The target was an amidotransferase from Terrilactibacillus.

Target sequence: MKVHIIQHVPYESPGLIEDWCHENNHALEIIKQYESDQAPNVEDVEFLVIMGGPMNIYEDNRYPWLTKEKELISDCILQGKNVFGVCLGAQLIADTLGSKIYQNKEKEIGWFPIQKCTDLNVTDHIPQELMVLHWHGDTFTLPDKATRLFESEVCENQGFIYDKHVIGLQFHVEMTEENLKEIVKHSQAEFQEKGDYIQTEQEIMKFTIPKENKTFLFGLLDKMVRK

Starting nanobody sequence: EVQLQESGGGLVQAGGSLRLSCAASGSGVRIFMMGWYRQAPGKQREVVAVIARFGTTNYVDSVKGRFTISRDNAKNTVYLQMNSLKPEDTAVYYCNVLYKRGRAPSEWGKGTLVTVSS

Modelled complex:
């Protein structure tokens, strides 16, 4: 399958999603918005992946590529392409589906559990509870006609599926050790904030990345491809 | 506020075992994550293991395979079974919980001392 990955900053790279593409012989093209890469035509996209980033999704005037990226996401959804978003990417998908993006009651930074809300074929490999990496302050309302997939204790909308081929996850399951080091290195200011759901750098870096994150991710992506 | 009490520390020889417990008391509080932390003399406090409401765990590499965290939700109690103890496991052990209103205790308590002799 042809996979296009939109990456917004160097330090929030595709991680295990890239490994998944290589291990499954999917053709991969990474579009780097920070290098002014040109977005693909929707007709050439089979699977669109949108990575995270530090931007606010409403900063179209500061990041002109945001408007074109939202148009591409909308066109992919309307044409029945596979669409998968992580963190900022999930917020962008939710926005194109008419959701409101707003500040969550708690900033979540670190390893915290999510709970599965719904038993679907696409999530039947996923346990009821999973330890995942969180790195967000904003959340989204559930898109109209979407099904909520995951929640956390302080964030009701951690993941959704829309129309069987569109999935957004507010949390990260794509992290490698190298990706984790990079996001921690470039996000130091966020550790200065106080919050009960903000772990220390030492806490975040001392935990083993759960092997279940890879099983979660690869199983989810495989099922999106097979439908 | 949730009150916490650690127990089970002591002196043990290398290769031995200890079981720590930490009881959380407070009215009507659902605890969704409980954890053990430790601080060795002259070192920073570090996380050891955590356990979530439905039993999901995470461990640091240095204790993986030797330590087991568990919880009893009816008693709001977390346990740390420490097997194959090494002198480098010598530390004061602390528990901490996360619930809807935040993390408790707001300040670290006295903990429970574990001493592993060679």
């Amino acid at each position: 399958m042809k996979v296009h990955i939109i990456q917004h900053v160097p330090y929030e790279s595709p991680g295990l999603i890239e490994d998944w593409c290589h291990e499954n012989n999917h053709a991969l093209e990474i579009i780097k918005q920070y290098e002014s890469d040109q977005a693909p035509n929707v007709e050439d996209v089979e699977f669109l992946v949108i990575m995270g980033g530090p931007m606010n999704i409403y900063e179209d005037n500061r990041y002109p590529w945001l408007t074109k990226e939202k148009e591409l996401i909308s066109d992919c959804i309307l044409q029945g392409k596979n669409v998968f978003g992580v963190c900022l990417g999930a917020q962008l998908i939710a926005d194109t589906l008419g959701s409101k993006i707003y500040q969550n009651k708690e900033k979540e930074i670190g390893w915290f559990p999510i709970q599965k809300c719904t038993d679907l074929n696409v999530t039947d490999h996923i346990p009821q509870e999973l330890m995942v990496l969180h790195w967000h302050g904003d959340t989204f309302t559930l898109p109209d006609k979407a099904t909520r997939l995951f929640e956390s204790e302080v964030c009701e909308n951690q993941g959704f599926i829309y129309d069987k081929h569109v999935i957004g996850l507010q949390f990260h399951v794509e992290m490698t050790e190298e990706n984790l080091k990079e996001i921690v290195k470039h996000s130091q200011a966020e550790f200065q904030e106080k919050g009960d759901y903000i772990q220390t750098e030492q806490e975040i870096m001392k935990f083993t990345i759960p092997k279940e994150n890879k099983t979660f991710l690869f199983g989810l992506l495989d099922k999106m491809v097979r439908k | 506020e949730v009150q916490l009490q650690e127990s089970g520390g002591g002196l043990v020889q290398a290769g031995g075992s200890l079981r720590l417990s930490c009881a959380a008391s407070g009215s009507g509080v659902r605890i969704f994550m409980m954890g053990w932390y430790r601080q060795a003399p002259g070192k920073q406090r570090e996380v050891v293991a955590v356990i979530a409401r439905f039993g999901t765990t995470n461990y640091v590499d240095s204790v993986k395979g030797r330590f087991t965290i568990s919880r009893d939700n009816a008693k709001n109690t977390v346990y740390l079974q420490m097997n194959s103890l090494k002198p480098e496991d010598t530390a004061v052990y602390y528990c901490n919980v996360l619930y809807k209103r935040g993390r408790a205790p707001s300040e670290w308590g006295k903990g429970t001392l574990v001493t592993v002799s060679s």

All structures and binding outcomes described here were computed, and none rests on an experimental measurement.

## Candidate 1: N58Y

In the binder's CDR2, N58 lay against target F207 and hydrogen-bonded to the backbone of target T208. With N58Y, predicted affinity fell sharply, and the starting sequence remained the working design. The candidate could not be placed reliably on the target, so its contacts were unknown. Tyrosine was probably too large for a site where a short amide reached the backbone.

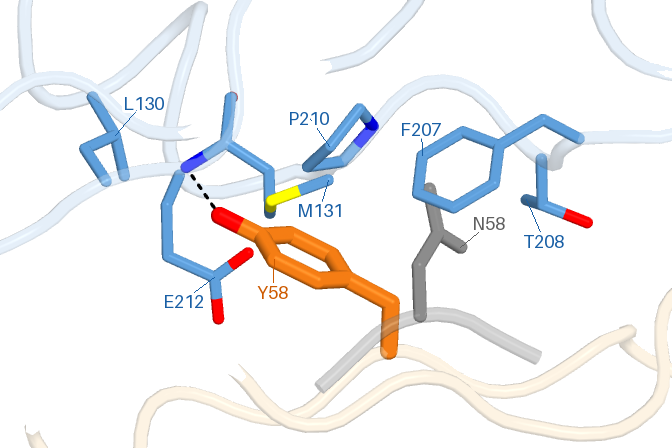
N58Y is shown with the old side chain in gray, the new one in orange and target residues, including F207 and T208, in blue. These views use one predicted model apiece and draw its polar contacts as dashes; the discussion ignores those that don't recur across predictions.

## Candidate 2: F32L

F32L replaced a CDR1 ring that touched target P113, E153 and Y197. Predicted affinity fell. Leucine reached only E153, and binder Y99 lost its backbone hydrogen bond to target Y197. The broad phenyl ring seemed better able to span this patch, as proline and tyrosine both pair well with aromatic faces.

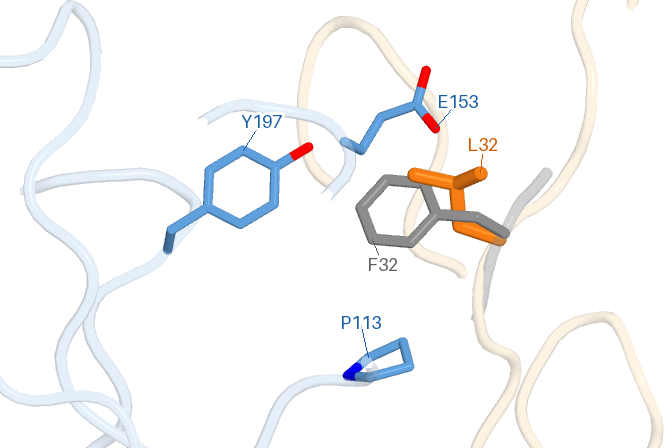
F32L is shown with target P113, E153 and Y197.

## Candidate 3: F32A

The same ring, with its contacts to target P113, E153 and Y197, was cut back to a methyl group by F32A. A large fall in predicted affinity followed. Alanine made no stable contact, and binder Y37 no longer packed against target E203. The trend from phenylalanine through leucine to alanine suggested that this position needed bulk.

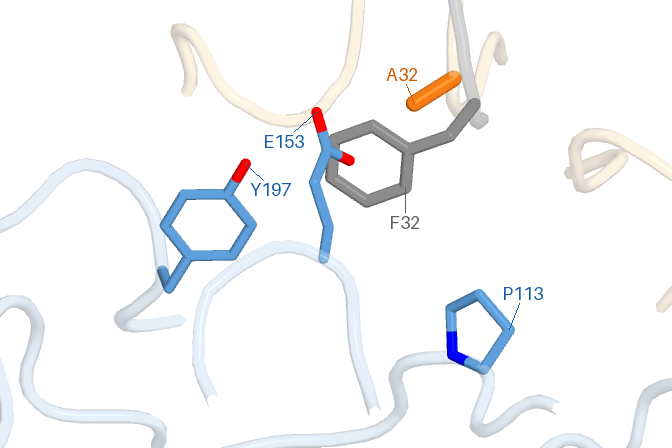
F32A is shown beside target P113, E153 and Y197.

## Candidate 4: F54L

Binder F54, in CDR2, rested on target Q115 and E129 and bonded to E129 through its backbone. Predicted affinity rose with F54L, which entered the working design. Leucine kept both interactions with E129 and touched target Q128 instead of Q115, although binder Y59 lost its backbone hydrogen bond to target T208. The smaller side chain may have fitted this polar surface more easily than a rigid ring.

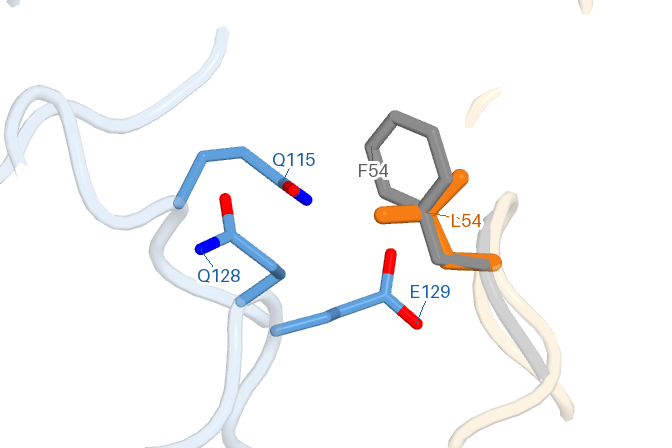
F54L is shown with target Q115, Q128 and E129.

## Candidate 5: R101G

R101G removed a CDR3 side chain that only grazed target D196. The replacement raised predicted affinity and was carried forward. Glycine was just as marginal a contact, and a salt bridge between binder E46 and target K206 disappeared, so the contacts did not explain the gain. Greater backbone freedom in the loop was one possibility.

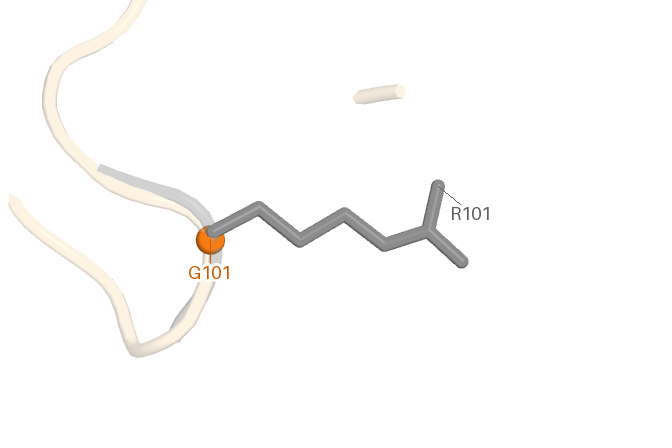
R101G is shown, with no target residue near enough to draw.

## Candidate 6: T56V

In the working design, T56 of CDR2 touched target E129 and M131 and hydrogen-bonded to E129 through both backbone and hydroxyl. T56V left predicted affinity essentially unchanged and was not adopted. Valine, similar in shape, preserved the packing and the backbone bond, which implied that the hydroxyl contributed little overall.

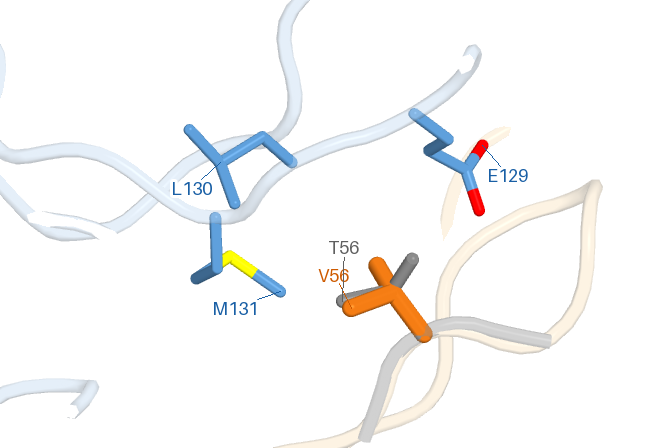
T56V is shown with target E129, L130 and M131.

## Candidate 7: T56I

T56I put a longer branched side chain in place of the threonine that bonded to target E129 and lay against M131. Here predicted affinity fell. Isoleucine still touched both residues, but the backbone bond to E129 vanished along with the hydroxyl bond. Given the result with valine, the extra carbon probably pushed the backbone out of position.

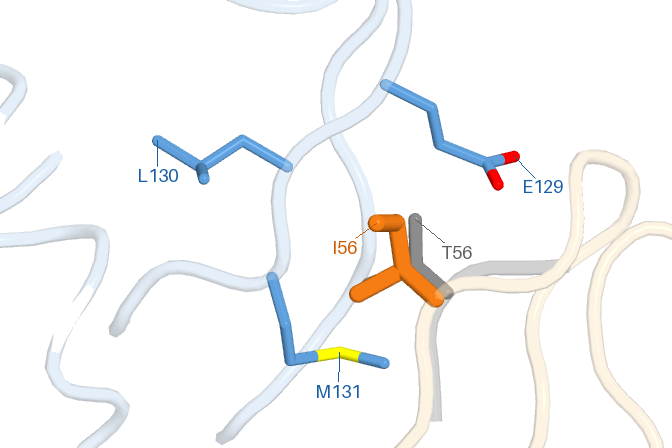
T56I is shown beside target E129, L130 and M131.

## Candidate 8: A52F

Binder A52, in CDR2, sat against target P113 and E129. Predicted affinity fell steeply when A52F introduced a ring there. No dependable binding arrangement emerged, plausibly because a space suited to a methyl group could not hold phenylalanine.

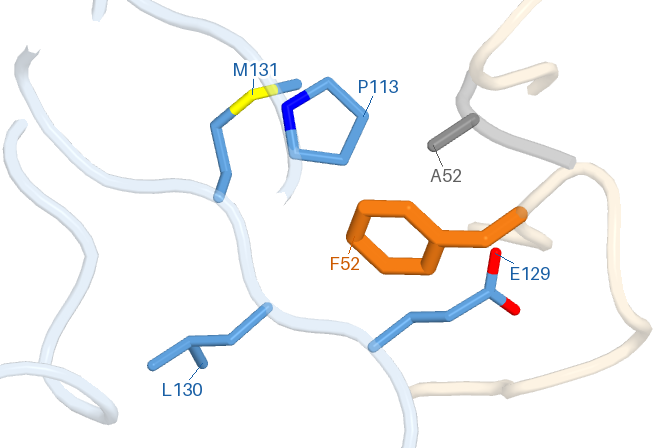
A52F is shown with target P113, E129, L130 and M131.

## Candidate 9: R30Y

R30Y replaced a CDR1 arginine that formed a salt bridge with target E153. The result was a large fall in predicted affinity. Tyrosine scarcely reached E153, and binder R103 lost its packing and hydrogen bond with target D196, though binder L54 gained contact with target Q128. Loss of the positive charge facing the glutamate was the likeliest cause.

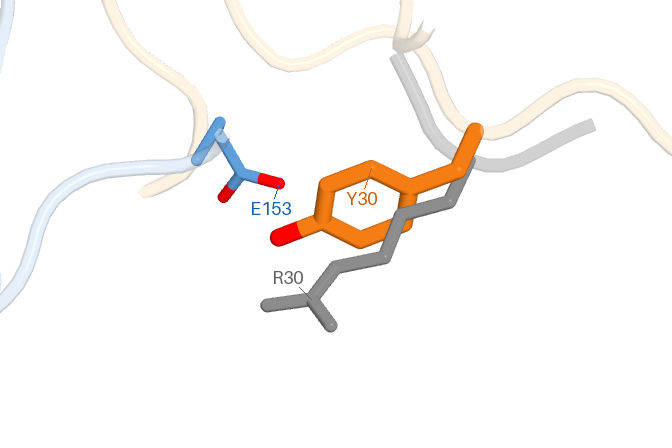
R30Y is shown with target E153.

## Candidate 10: G102E

G102, in the binder's CDR3, made only glancing contact with target D196. With G102E, predicted affinity fell sharply. Glutamate also only brushed D196, while binder L98 lost contact with target F112 and D196, and binder R53 lost its backbone bond to target E129. A new contact between binder K64 and target T208 did not compensate. Repulsion from D196, or the loss of glycine's flexibility, may have displaced the loop.

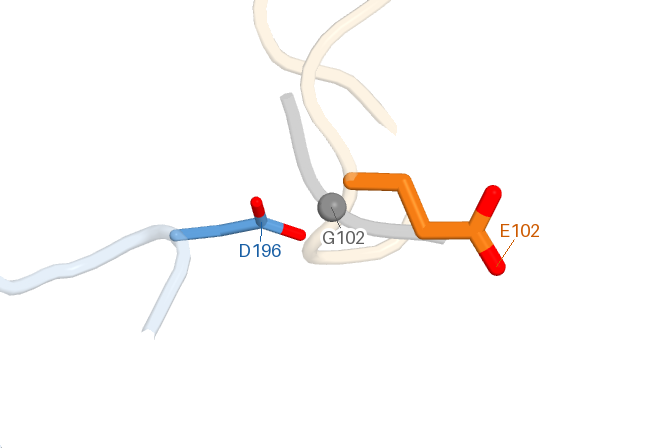
G102E is shown with target D196.

## Candidate 11: L98F

L98F enlarged a CDR3 residue that touched target F112, D196 and Y197. Predicted affinity rose, and the replacement joined F54L and R101G in the working design. Phenylalanine lay against F112 and Y197, the backbones of binder K100 and G102 gained hydrogen bonds to Y197, and binder F32 gained contact with target P113. Binder R103 lost its bond to the backbone of target D196. Packing among aromatic rings probably seated CDR3 more closely around Y197.

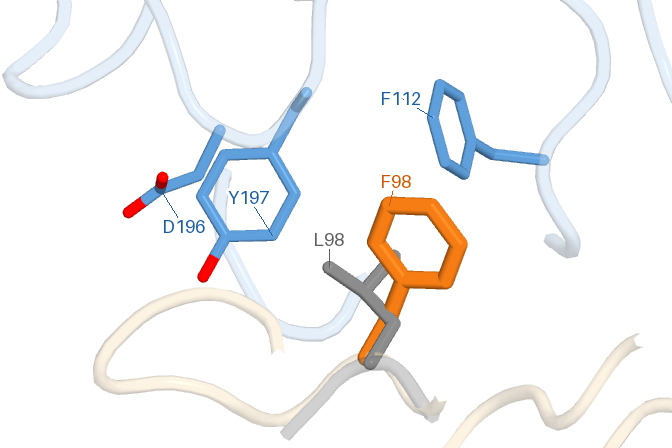
L98F is shown with target F112, D196 and Y197.

## Candidate 12: Y99D

The neighboring CDR3 residue, Y99, hydrogen-bonded to target Y197 through its backbone. Y99D brought a steep fall in predicted affinity. That bond survived, but packing was lost between binder F98 and target Y197 and between binder R103 and target D196. The tyrosine may have supported the loop's shape, or an added negative charge may have been unfavorable in a loop facing D196.

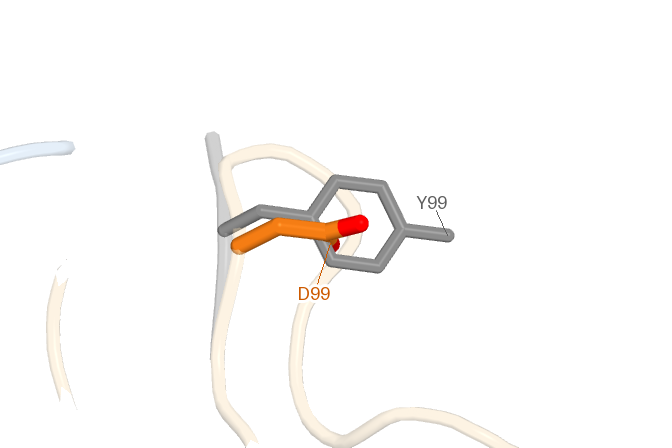
Y99D is shown, with no target residue close enough to include.

## Candidate 13: A52L

A52L placed a branched aliphatic side chain where the binder's alanine met target P113 and E129. Predicted affinity fell far below that of the working design. Leucine kept those contacts, but in the framework, binder Y37 lost its hold on target E203 and binder V60 left target K206, while binder Q44 met target Q202. These distant changes suggested that the added bulk tilted the whole nanobody.

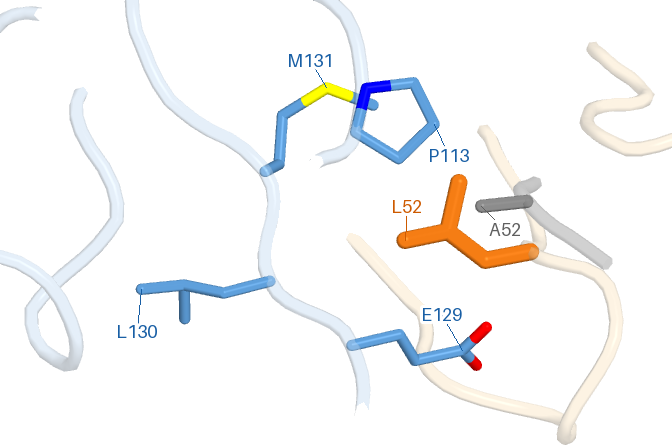
A52L is shown beside target P113, E129, L130 and M131.

## Candidate 14: G55R

Binder G55, in CDR2, contributed a backbone hydrogen bond to target E129. Predicted affinity held about level with G55R, and the working design kept glycine. Arginine made the same bond and nothing further, so its side chain probably pointed away from the target.

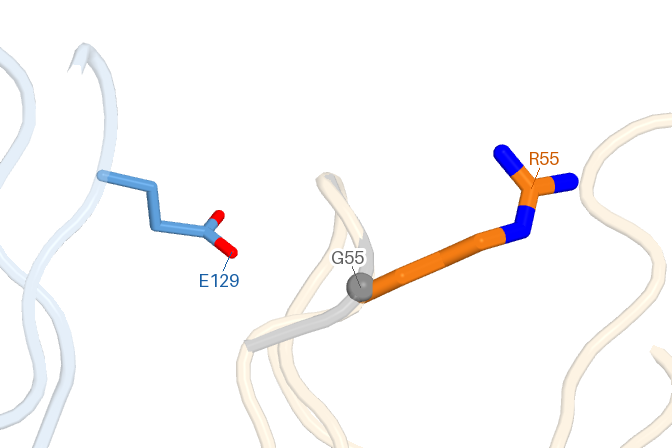
G55R is shown with target E129.

## Candidate 15: A52S

A52S added a hydroxyl to the binder alanine nestled against target P113 and E129. Predicted affinity fell sharply. Serine still touched P113 and formed its own hydrogen bond to E129, but the backbones of binder R53, L54 and G55 all lost theirs. The hydroxyl apparently competed with the loop for E129. Together with A52F and A52L, this pointed to a site that required a residue both small and nonpolar.

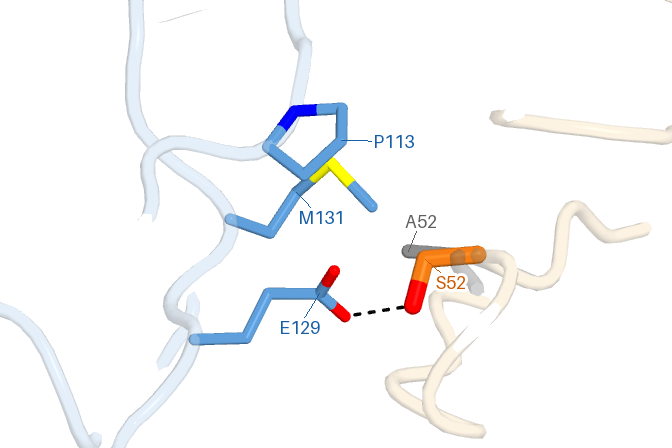
A52S is shown with target P113, E129 and M131.

## The resulting design and the target's preferences

The best design was F54L+R101G+L98F, with a confidently modelled interface and a predicted affinity far above that of the starting nanobody.

Final sequence: EVQLQESGGGLVQAGGSLRLSCAASGSGVRIFMMGWYRQAPGKQREVVAVIARLGTTNYVDSVKGRFTISRDNAKNTVYLQMNSLKPEDTAVYYCNVFYKGGRAPSEWGKGTLVTVSS

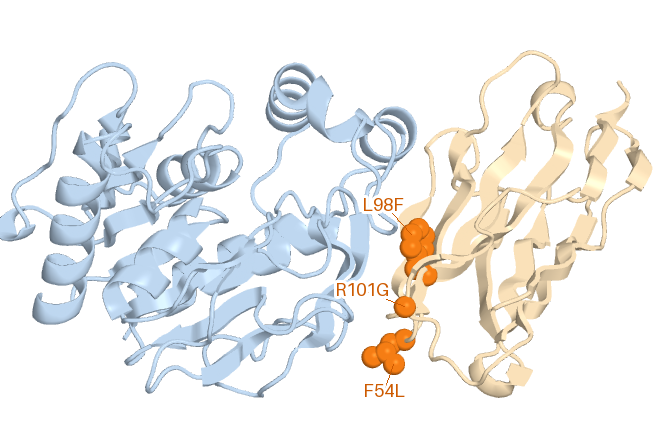
The final complex is shown with the target in pale blue, the binder in pale orange and the F54L+R101G+L98F replacements as orange spheres.

The predictions favored phenylalanine at binder positions 32 and 98, covering the target patch formed by F112, P113 and Y197. Around target E129 they favored an undisturbed set of CDR2 backbone hydrogen bonds, with alanine at 52, leucine over phenylalanine at 54, and threonine or valine at 56, while position 55 tolerated arginine. They also favored binder R30 opposite target E153, the compact binder N58 beside target F207 and T208, and glycine over arginine at binder position 101. Framework residues Y37, V47, V60 and D61 met the target between E203 and T208, but their preferences were not tested.

The predictions disfavored added bulk at binder positions 52, 56 and 58, a hydroxyl at 52, smaller side chains at 32, and acidic residues at 99 or 102 in the loop facing target D196.